Sequence edits in a nanobody against a DUF86 domain-containing protein

The target is a bacterial DUF86 domain-containing protein: MSKDLLYLTSIGEALERITLYTMEGRAAFLASTLLQDGVIRNLIVIGEAVKNLSADLRESETTTPWKSIAGMRDVLIHDYLRVNLEQVWETVARDLPPLGLTVRSLIERQRND

The starting nanobody, numbered sequentially rather than by an antibody scheme: QVQLVESGGGLVQPGGSLRLSCAASGFTVSDSLMTWVRQAPGKGPEWIAVISRSGLTRRTDSTKGRFTISRDNAKNTLYLQMTSLKPEDTALYYCAKIDEGGGPEAIAYRGPGTQVTVSS

The predicted pose of the binder on its target:
């Protein structure tokens, strides 16, 4: 398994966990520190994995905001006073679904190589 | 084309058990996030349980552990095992395929459902 395939697989697994933790919706997420911690931990995993993807792979997918995704990890770890749970929810609802589609497509490409 | 067909509903006495089935065609169940949802007359839909592509499951606290989602990948079929049924569980139960992450709004396809009626 290539290094890129390993990191893409890790992103995919983290995305699935976030979906499981958010199935009850926004109100349940905002009311539960356990769900919030689970989602945030998996967002950090995604950002870290994106940082480790090869430059060649990232350049092959120019429409994906790789830099913004990696920067999300930095905010969640280093700028905790800026963490806004409503913004975390918006990231989950708006930004993760397109990433999921891209990651699944990239996994297929890596397996065929 | 994607199709989901539920079965196994019916009339059952309080305390009884049922196993609902959801036969899928046009896609592989294990390649998708799958969920069960119920809807009682005059009420909004209520999420029951979800199973991930890798087999991780999560279920709503509202059923207090009485309902379990599972699948049989060889039969391309999703299940909901229901035990200790109560009149409050009376509803139309349907399965759904989730193509996108991000909560219950991500349901892409659903079946027509199977009626469960819990009454003495």
């Amino acid at each position: 398994m290539s290094k890129d395939l390993l990191y893409l697989t890790s992103i995919g697994e983290a995305l699935e966990r976030i979906t499981l933790y958010t199935m009850e919706g926004r109100a349940a997420f905002l009311a539960s520190t356990l769900l919030q911690d689970g989602v945030i931990r998996n967002l950090i995993v995604i950002g870290e994995a994106v940082k480790n993807l090869s430059a060649d792979l990232r350049e092959s997918e120019t429409t994906t905001p790789w830099k913004s995704i990696a920067g999300m990890r930095d905010v969640l770890i280093h700028d905790y006073l800026r963490v806004n749970l409503e913004q975390v929810w918006e990231t989950v609802a708006r930004d993760l679904p397109p990433l999921g589609l891209t990651v699944r497509s990239l996994i297929e490409r890596q397996r065929n190589d | 084309q994607v199709q989901l067909v539920e079965s196994g509903g019916g009339l059952v006495q309080p305390g009884g058990s049922l196993r609902l089935s959801c036969a899928a065609s046009g896609f592989t169940v294990s390649d998708s996030l799958m969920t069960w949802v119920r809807q009682a007359p005059g009420k909004g839909p209520e999420w029951i349980a979800v199973i991930s592509r890798s087999g991780l499951t999560r279920r709503t606290d509202s059923t207090k552990g009485r309902f379990t989602i599972s699948r049989d990948n060889a039969k391309n079929t999703l299940y909901l095992q229901m035990t200790s049924l109560k009149p409050e569980d009376t509803a139309l139960y349907y399965c759904a395929k989730i193509d996108e992450g991000g909560g219950p709004e991500a349901i892409a396809y659903r079946g027509p459902g199977t009626q469960v009626t819990v009454s003495s």

All structures and effects described here are computed predictions, plausible but unverified by measurement.

The first trial changes I to L at position 98, a binder CDR3 residue that rests on target M23. According to the prediction, the variant binds about as well as the starting design, which remains the parent sequence, the one on which edits are made. L98 also rests on target M23, so either hydrophobic isomer seems to serve here.

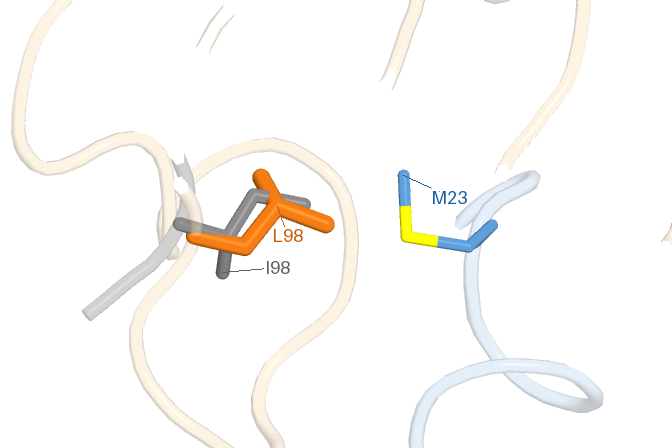
I to L at position 98 beside target M23, with the old side chain gray, the new one orange and the target blue. These views use one predicted model apiece and draw its polar contacts as dashes; a bond that most other predictions lack is treated as absent in the text.

Trial 2 changes T to V at position 35 in CDR1 and S to D at position 52 in CDR2, which touch target M23 and E16 respectively. This variant should bind far less tightly than the parent sequence and is dropped. It has no reliable placement on the target. Repulsion between binder D52 and target E16 is plausible, but neither edit is tested alone.

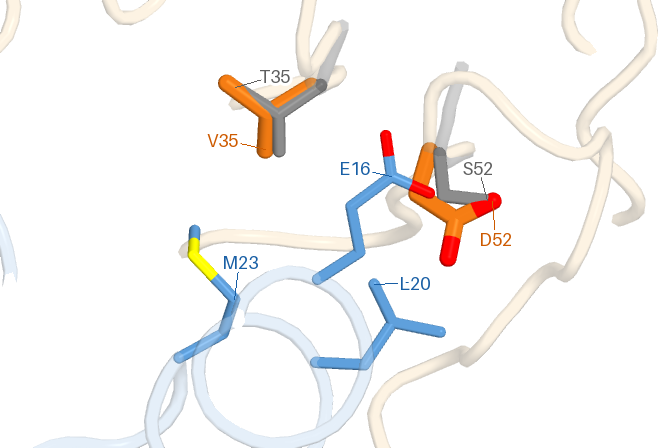
S to D at position 52 and T to V at position 35, overlaid on the parent pose near target E16, L20 and M23.

Trial 3 changes L to F at position 56, where CDR2 lies against target R17. Per the model, binding moves downward, so the parent sequence stays. F56 lies against target L20 instead, and binder S54 loses its hydrogen bond to target E16. The rigid ring may fit this helix surface less well than leucine.

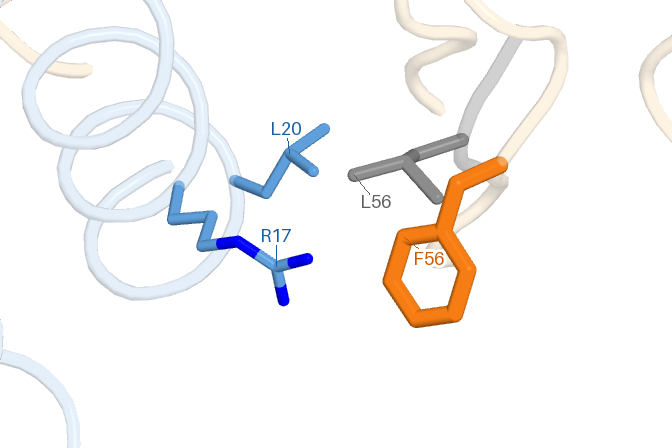
L to F at position 56, with target R17 and L20.

Trial 4 repeats L to F at position 56, beside target R17, and adds E to L at position 100, where CDR3 only grazes target P97. The pair leaves the predicted hold looser than that of the parent sequence and is dropped. Binder F56 again meets target L20, while L100 settles against target G12 and E16, apparently without making up for the ring.

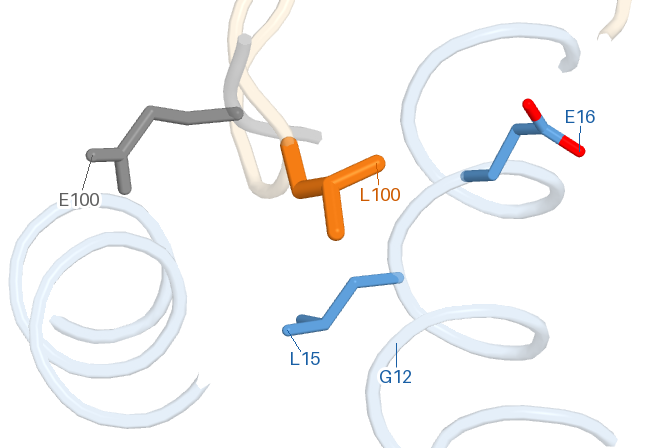
E to L at position 100 near target G12, L15 and E16, with the old binder overlaid on the new pose.

Trial 5 changes R to S at position 53 and P to G at position 104. Binder R53 makes a salt bridge and a backbone hydrogen bond with target E16 but sits near target R104; binder P104 touches target M23. What the pair does, basically, is boost predicted binding, and it joins the parent sequence. S53 keeps the backbone bond and adds a side-chain hydrogen bond to target E16, while binder W47 bonds to the backbone of target M23. Relief of repulsion between the arginines may help, as may a more flexible CDR3.

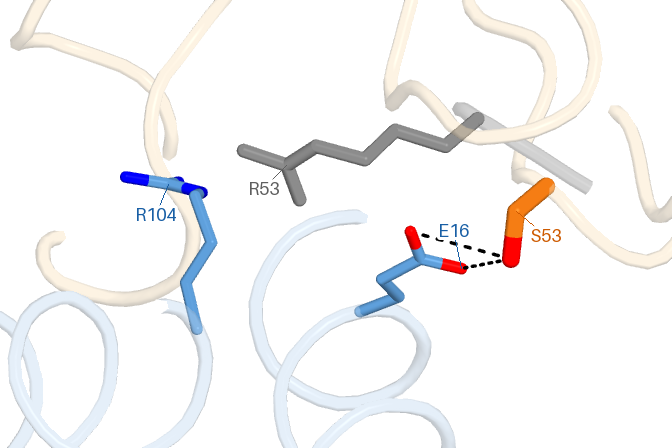
R to S at position 53, with target E16 and R104.

Trial 6 changes S to D at position 54, which now only brushes target E16. According to the prediction, the variant binds better than the parent sequence and replaces it. D54 forms a salt bridge with target R17, and binder D31 gains one with target R111. These attractions seem to outweigh placing an acid near target E13 and E16.

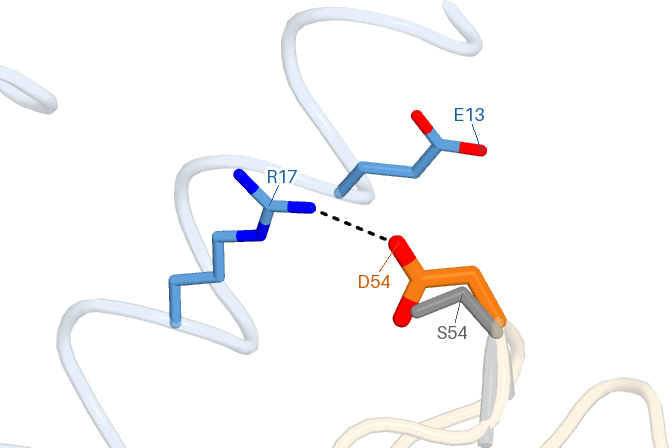
S to D at position 54, with target E13 and R17.

Trial 7 changes E to F at position 100 and G to S at position 101. Binder E100 now lies against target L15 and the like-charged E16 and pairs with target R104; the G101 backbone hydrogen-bonds to target T19. The variant should bind far less tightly than the parent sequence and is dropped. F100 covers target G12, L15, E16 and G100, but the salt bridge is gone and S101 lacks the hydrogen bond. Either loss could matter.

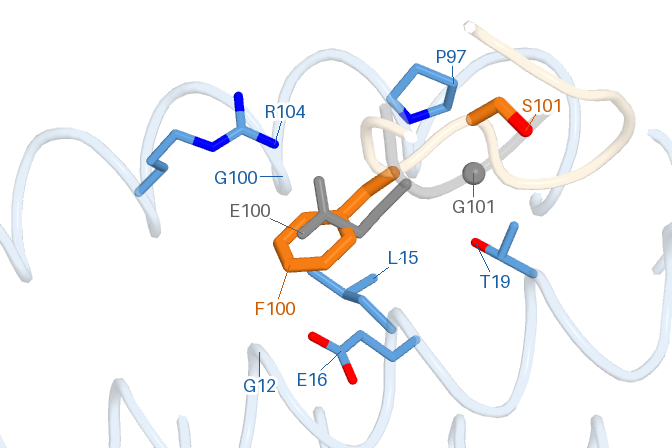
E to F at position 100 and G to S at position 101, near target L15, E16, T19 and R104.

Trial 8 changes D to N at position 54 and E to L at position 100, the acids paired with target R17 and R104 respectively. Per the model, binding moves sharply downward, and the parent sequence stays. L100 still touches target L15 and E16, while N54 makes little contact. Removing both salt bridges without replacement is the likely cost.

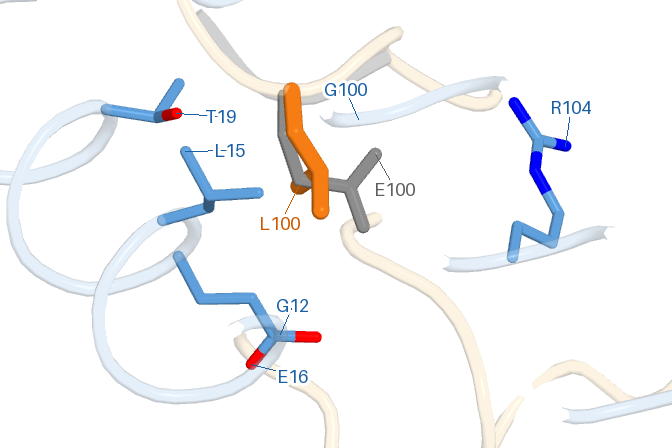
E to L at position 100, near target L15, E16 and R104.

Trial 9 changes I to L at position 98, D to E at position 99 and E to L at position 100. Binder I98 touches target M23, D99 skims target T19 and L101, and E100 pairs with target R104. The edits leave the predicted hold tighter, and all three join the parent sequence. Target R104 now takes a salt bridge from E99 and a backbone hydrogen bond from L98, while L100 lies on target L15 and E16. The longer acid at 99 probably takes over the charge pairing, letting position 100 be nonpolar beside target E16.

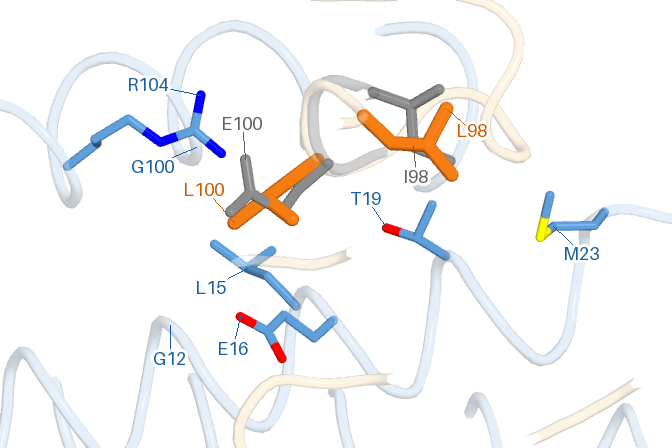
E to L at position 100 and I to L at position 98, near target L15, E16, M23 and R104.

Trial 10 changes S to H at position 52, R to N at position 58 and G to N at position 101. Binder S52 grazes target E16 and L20, R58 bonds to the backbone of target L20 and pairs with target E24, and G101 bonds to target T19. What these edits do is greatly reduce predicted binding, so the parent sequence stays. No dependable complex emerges to explain this, though asparagine offers neither the reach nor the charge of R58.

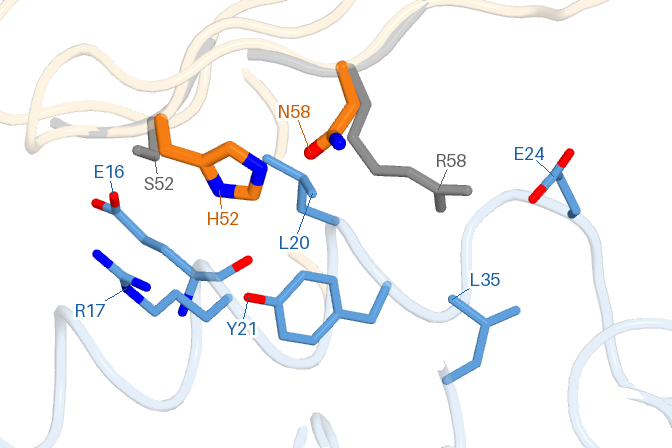
R to N at position 58 and S to H at position 52, overlaid on the parent pose near target E16, L20 and E24.

Trial 11 changes S to A at position 52, lightly touching target E16 and L20, and L to E at position 100, against target L15 and E16. The variant is predicted to bind worse than the parent sequence and is dropped. A52 sits more snugly and E100 regains target R104, but binder L98 and E99 lose their bonds to that arginine. The neighboring acids may compete for one partner.

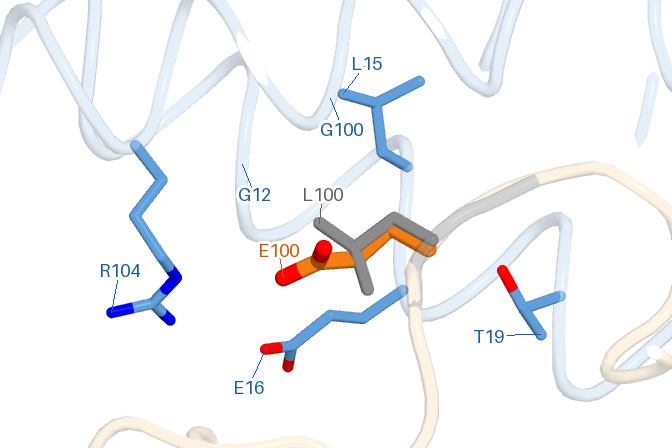
L to E at position 100, near target L15, E16 and R104.

Trial 12 changes R to K at position 58, G to A at position 101 and G to K at position 103. Binder R58 holds target L20 and E24, G101 bonds to target T19, and G103 skims target T19, T22, M23 and V92. The variant should bind far less tightly than the parent sequence and is dropped. The binder shifts, and although K103 makes a backbone bond with target A93, K58 and A101 lose their predecessors' bonds. Keeping a positive charge at 58 seems insufficient in this combination.

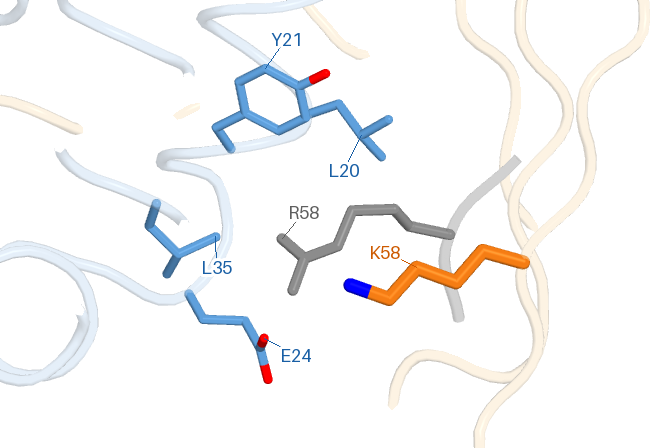
R to K at position 58, with target L20, Y21, E24 and L35.

Trial 13 changes E to R at position 99, the salt-bridge partner of target R104. Per the model, binding moves downward, and the parent sequence stays. R99 only brushes target T19, and binder L98 also loses its bond to target R104. Reversing the charge probably releases this part of CDR3 from the arginine.

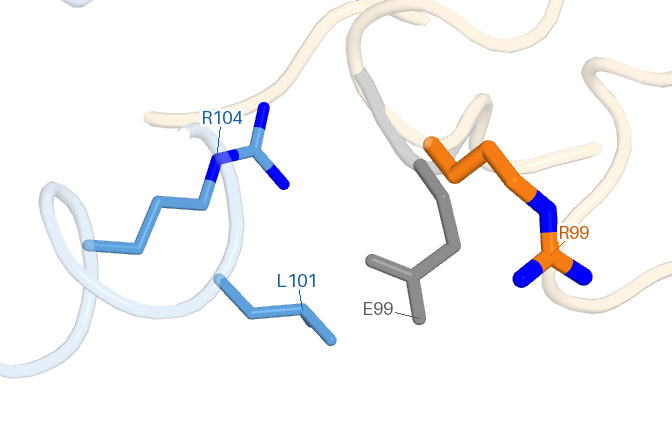
E to R at position 99, with target L101 and R104.

Trial 14 changes L to V at position 98, G to L at position 102 and I to L at position 107. Binder L98 contacts target M23 and R104, G102 bonds backbone to backbone with target V92, and I107 has no lasting target contact. The edits leave the predicted hold far looser, so the parent sequence stays. V98 merely grazes target T19, and L102 trades the backbone bond for contact with target W89 and A93. Shorter reach at 98 or bulk at 102 could be responsible.

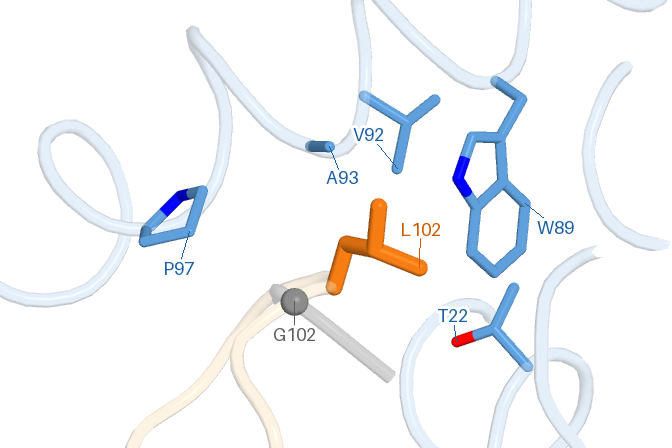
G to L at position 102, near target W89, V92 and A93.

Trial 15 changes L to P at position 33, G to E at position 103 and G to Y at position 104. Binder L33 rests on target E16 and T19, and both glycines pass lightly by T19. What the edits do is sharply reduce predicted binding, and the parent sequence stays. P33 retains only target E16, E103 meets target W89, and Y104 hardly reaches target M23. Binder D31 loses its salt bridge and L98 its hydrogen bond, suggesting that both loops are disturbed.

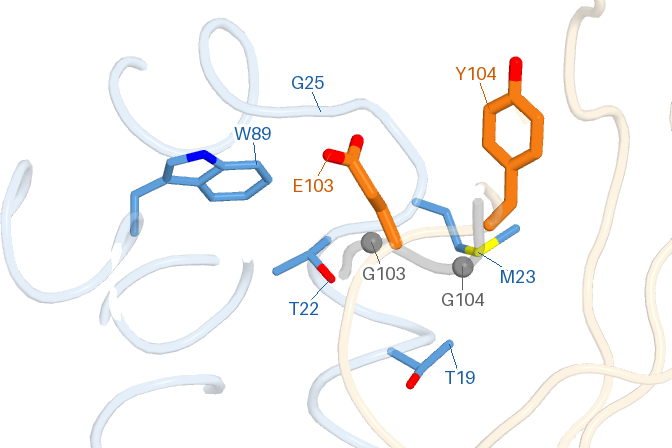
G to E at position 103 and G to Y at position 104, near target T19, M23 and W89.

Trial 16 changes G to V at position 101, whose backbone bonds to target T19. According to the prediction, the variant binds far worse than the parent sequence and is dropped. V101 touches target P97, but the T19 bond disappears, as does the bond from binder G102 to target V92. The loop probably needs the small size or backbone freedom of glycine here, consistent with the poor predictions for variants carrying S, N or A.

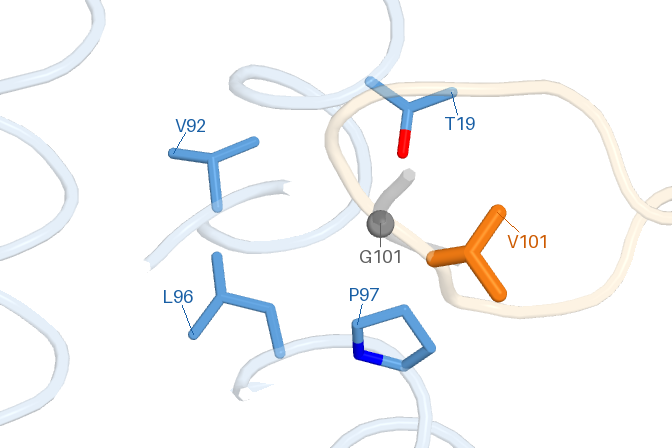
G to V at position 101, with target T19, V92, L96 and P97.

Trial 17 changes L to I at position 98, which contacts target M23 and R104, and L to H at position 100, which lies on target L15 and E16. The variant should bind far less tightly than the parent sequence and is dropped. Both new residues make only glancing contacts. The earlier neutral swap at 98 points toward the more polar histidine as the cause, although that comparison involved a different CDR3.

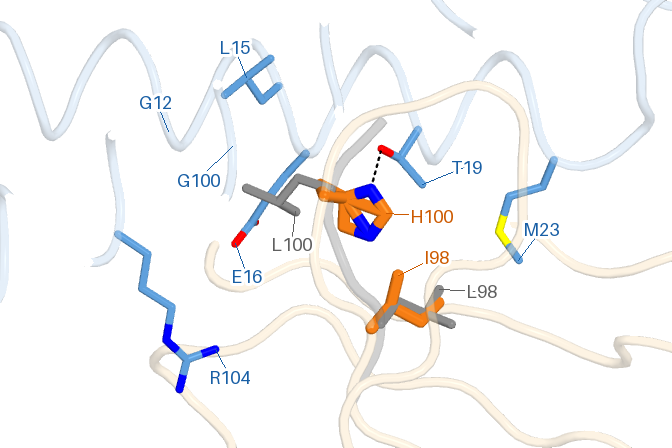
L to H at position 100 and L to I at position 98, near target L15, E16, M23 and R104.

Trial 18 changes S to A at position 52, D to S at position 54 and L to F at position 100. Binder S52 grazes target E16 and L20, D54 pairs with target R17, and L100 touches target L15 and E16. Per the model, binding moves steeply downward, and the parent sequence stays. A52 meets target E16 and F100 adds target G12 and G100, but S54 has no salt bridge. That loss likely contributes, since it reverses trial 6.

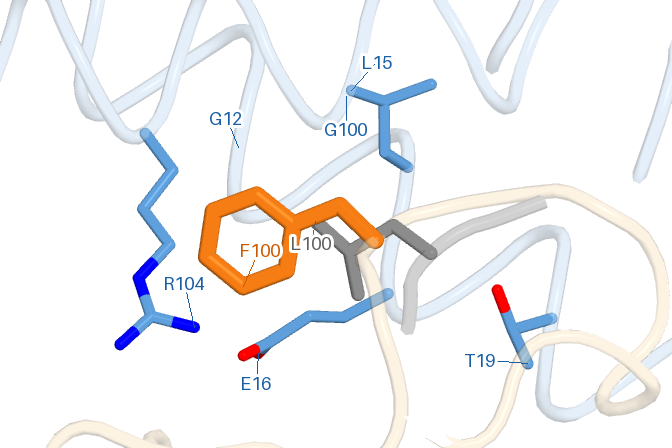
L to F at position 100, near target G12, L15, E16 and G100.

Trial 19 changes S to R at position 53, E to D at position 99 and L to E at position 100, which engage target E16, R104 and L15 respectively. The edits leave the predicted hold far looser than that of the parent sequence and are dropped. The model finds no trustworthy placement, so contacts cannot explain the result. Restoring like charges near target R104 and E16 is one possibility.

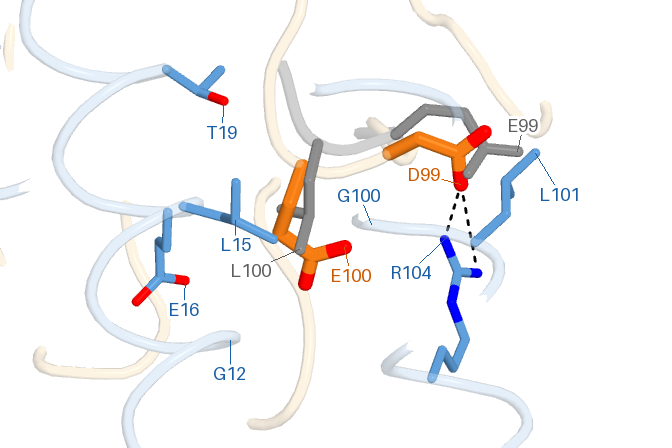
L to E at position 100 and E to D at position 99, near target L15, E16, L101 and R104.

The best design comes from trial 9 and is predicted to bind far better than the start. It carries S53, D54, L98, E99, L100 and G104: QVQLVESGGGLVQPGGSLRLSCAASGFTVSDSLMTWVRQAPGKGPEWIAVISSDGLTRRTDSTKGRFTISRDNAKNTLYLQMTSLKPEDTALYYCAKLELGGGGEAIAYRGPGTQVTVSS

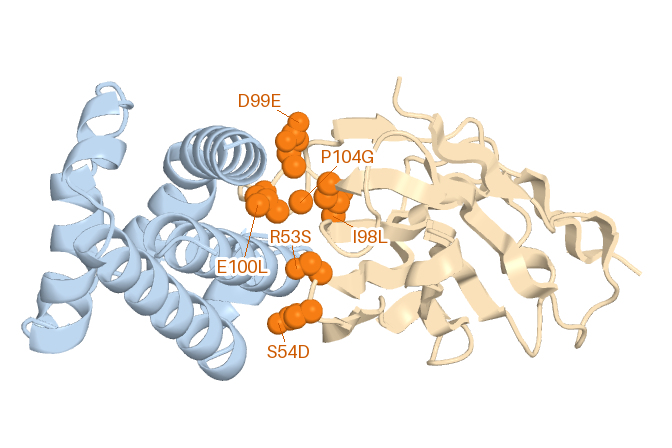
The final complex, with the target pale blue, the binder pale orange and side chains that differ from the start as orange spheres.

The predictions favor a binder that covers the helical surface from target L15 to M23 with hydrophobic side chains, here L33, W47, V50, L56, L98 and L100. Around these they favor complementary charges: binder D54 with target R17, E99 with target R104, R58 with target E24, and D31 with target R111. Single edits support the first two pairings. A small polar residue at binder position 53 appears to suit target E16, and glycines at 101 and 102 seem to let the CDR3 backbone bond to target T19 and V92.

The predictions disfavor phenylalanine at binder position 56, a positive charge at 99 and any of the side chains tried at 101. Less certainly, because the edits come in groups, they also disfavor arginine at 53, replacing R58, rings at 100 and bulky residues from 102 to 104. Across these variants, added packing is not predicted to make up for lost salt bridges or backbone hydrogen bonds.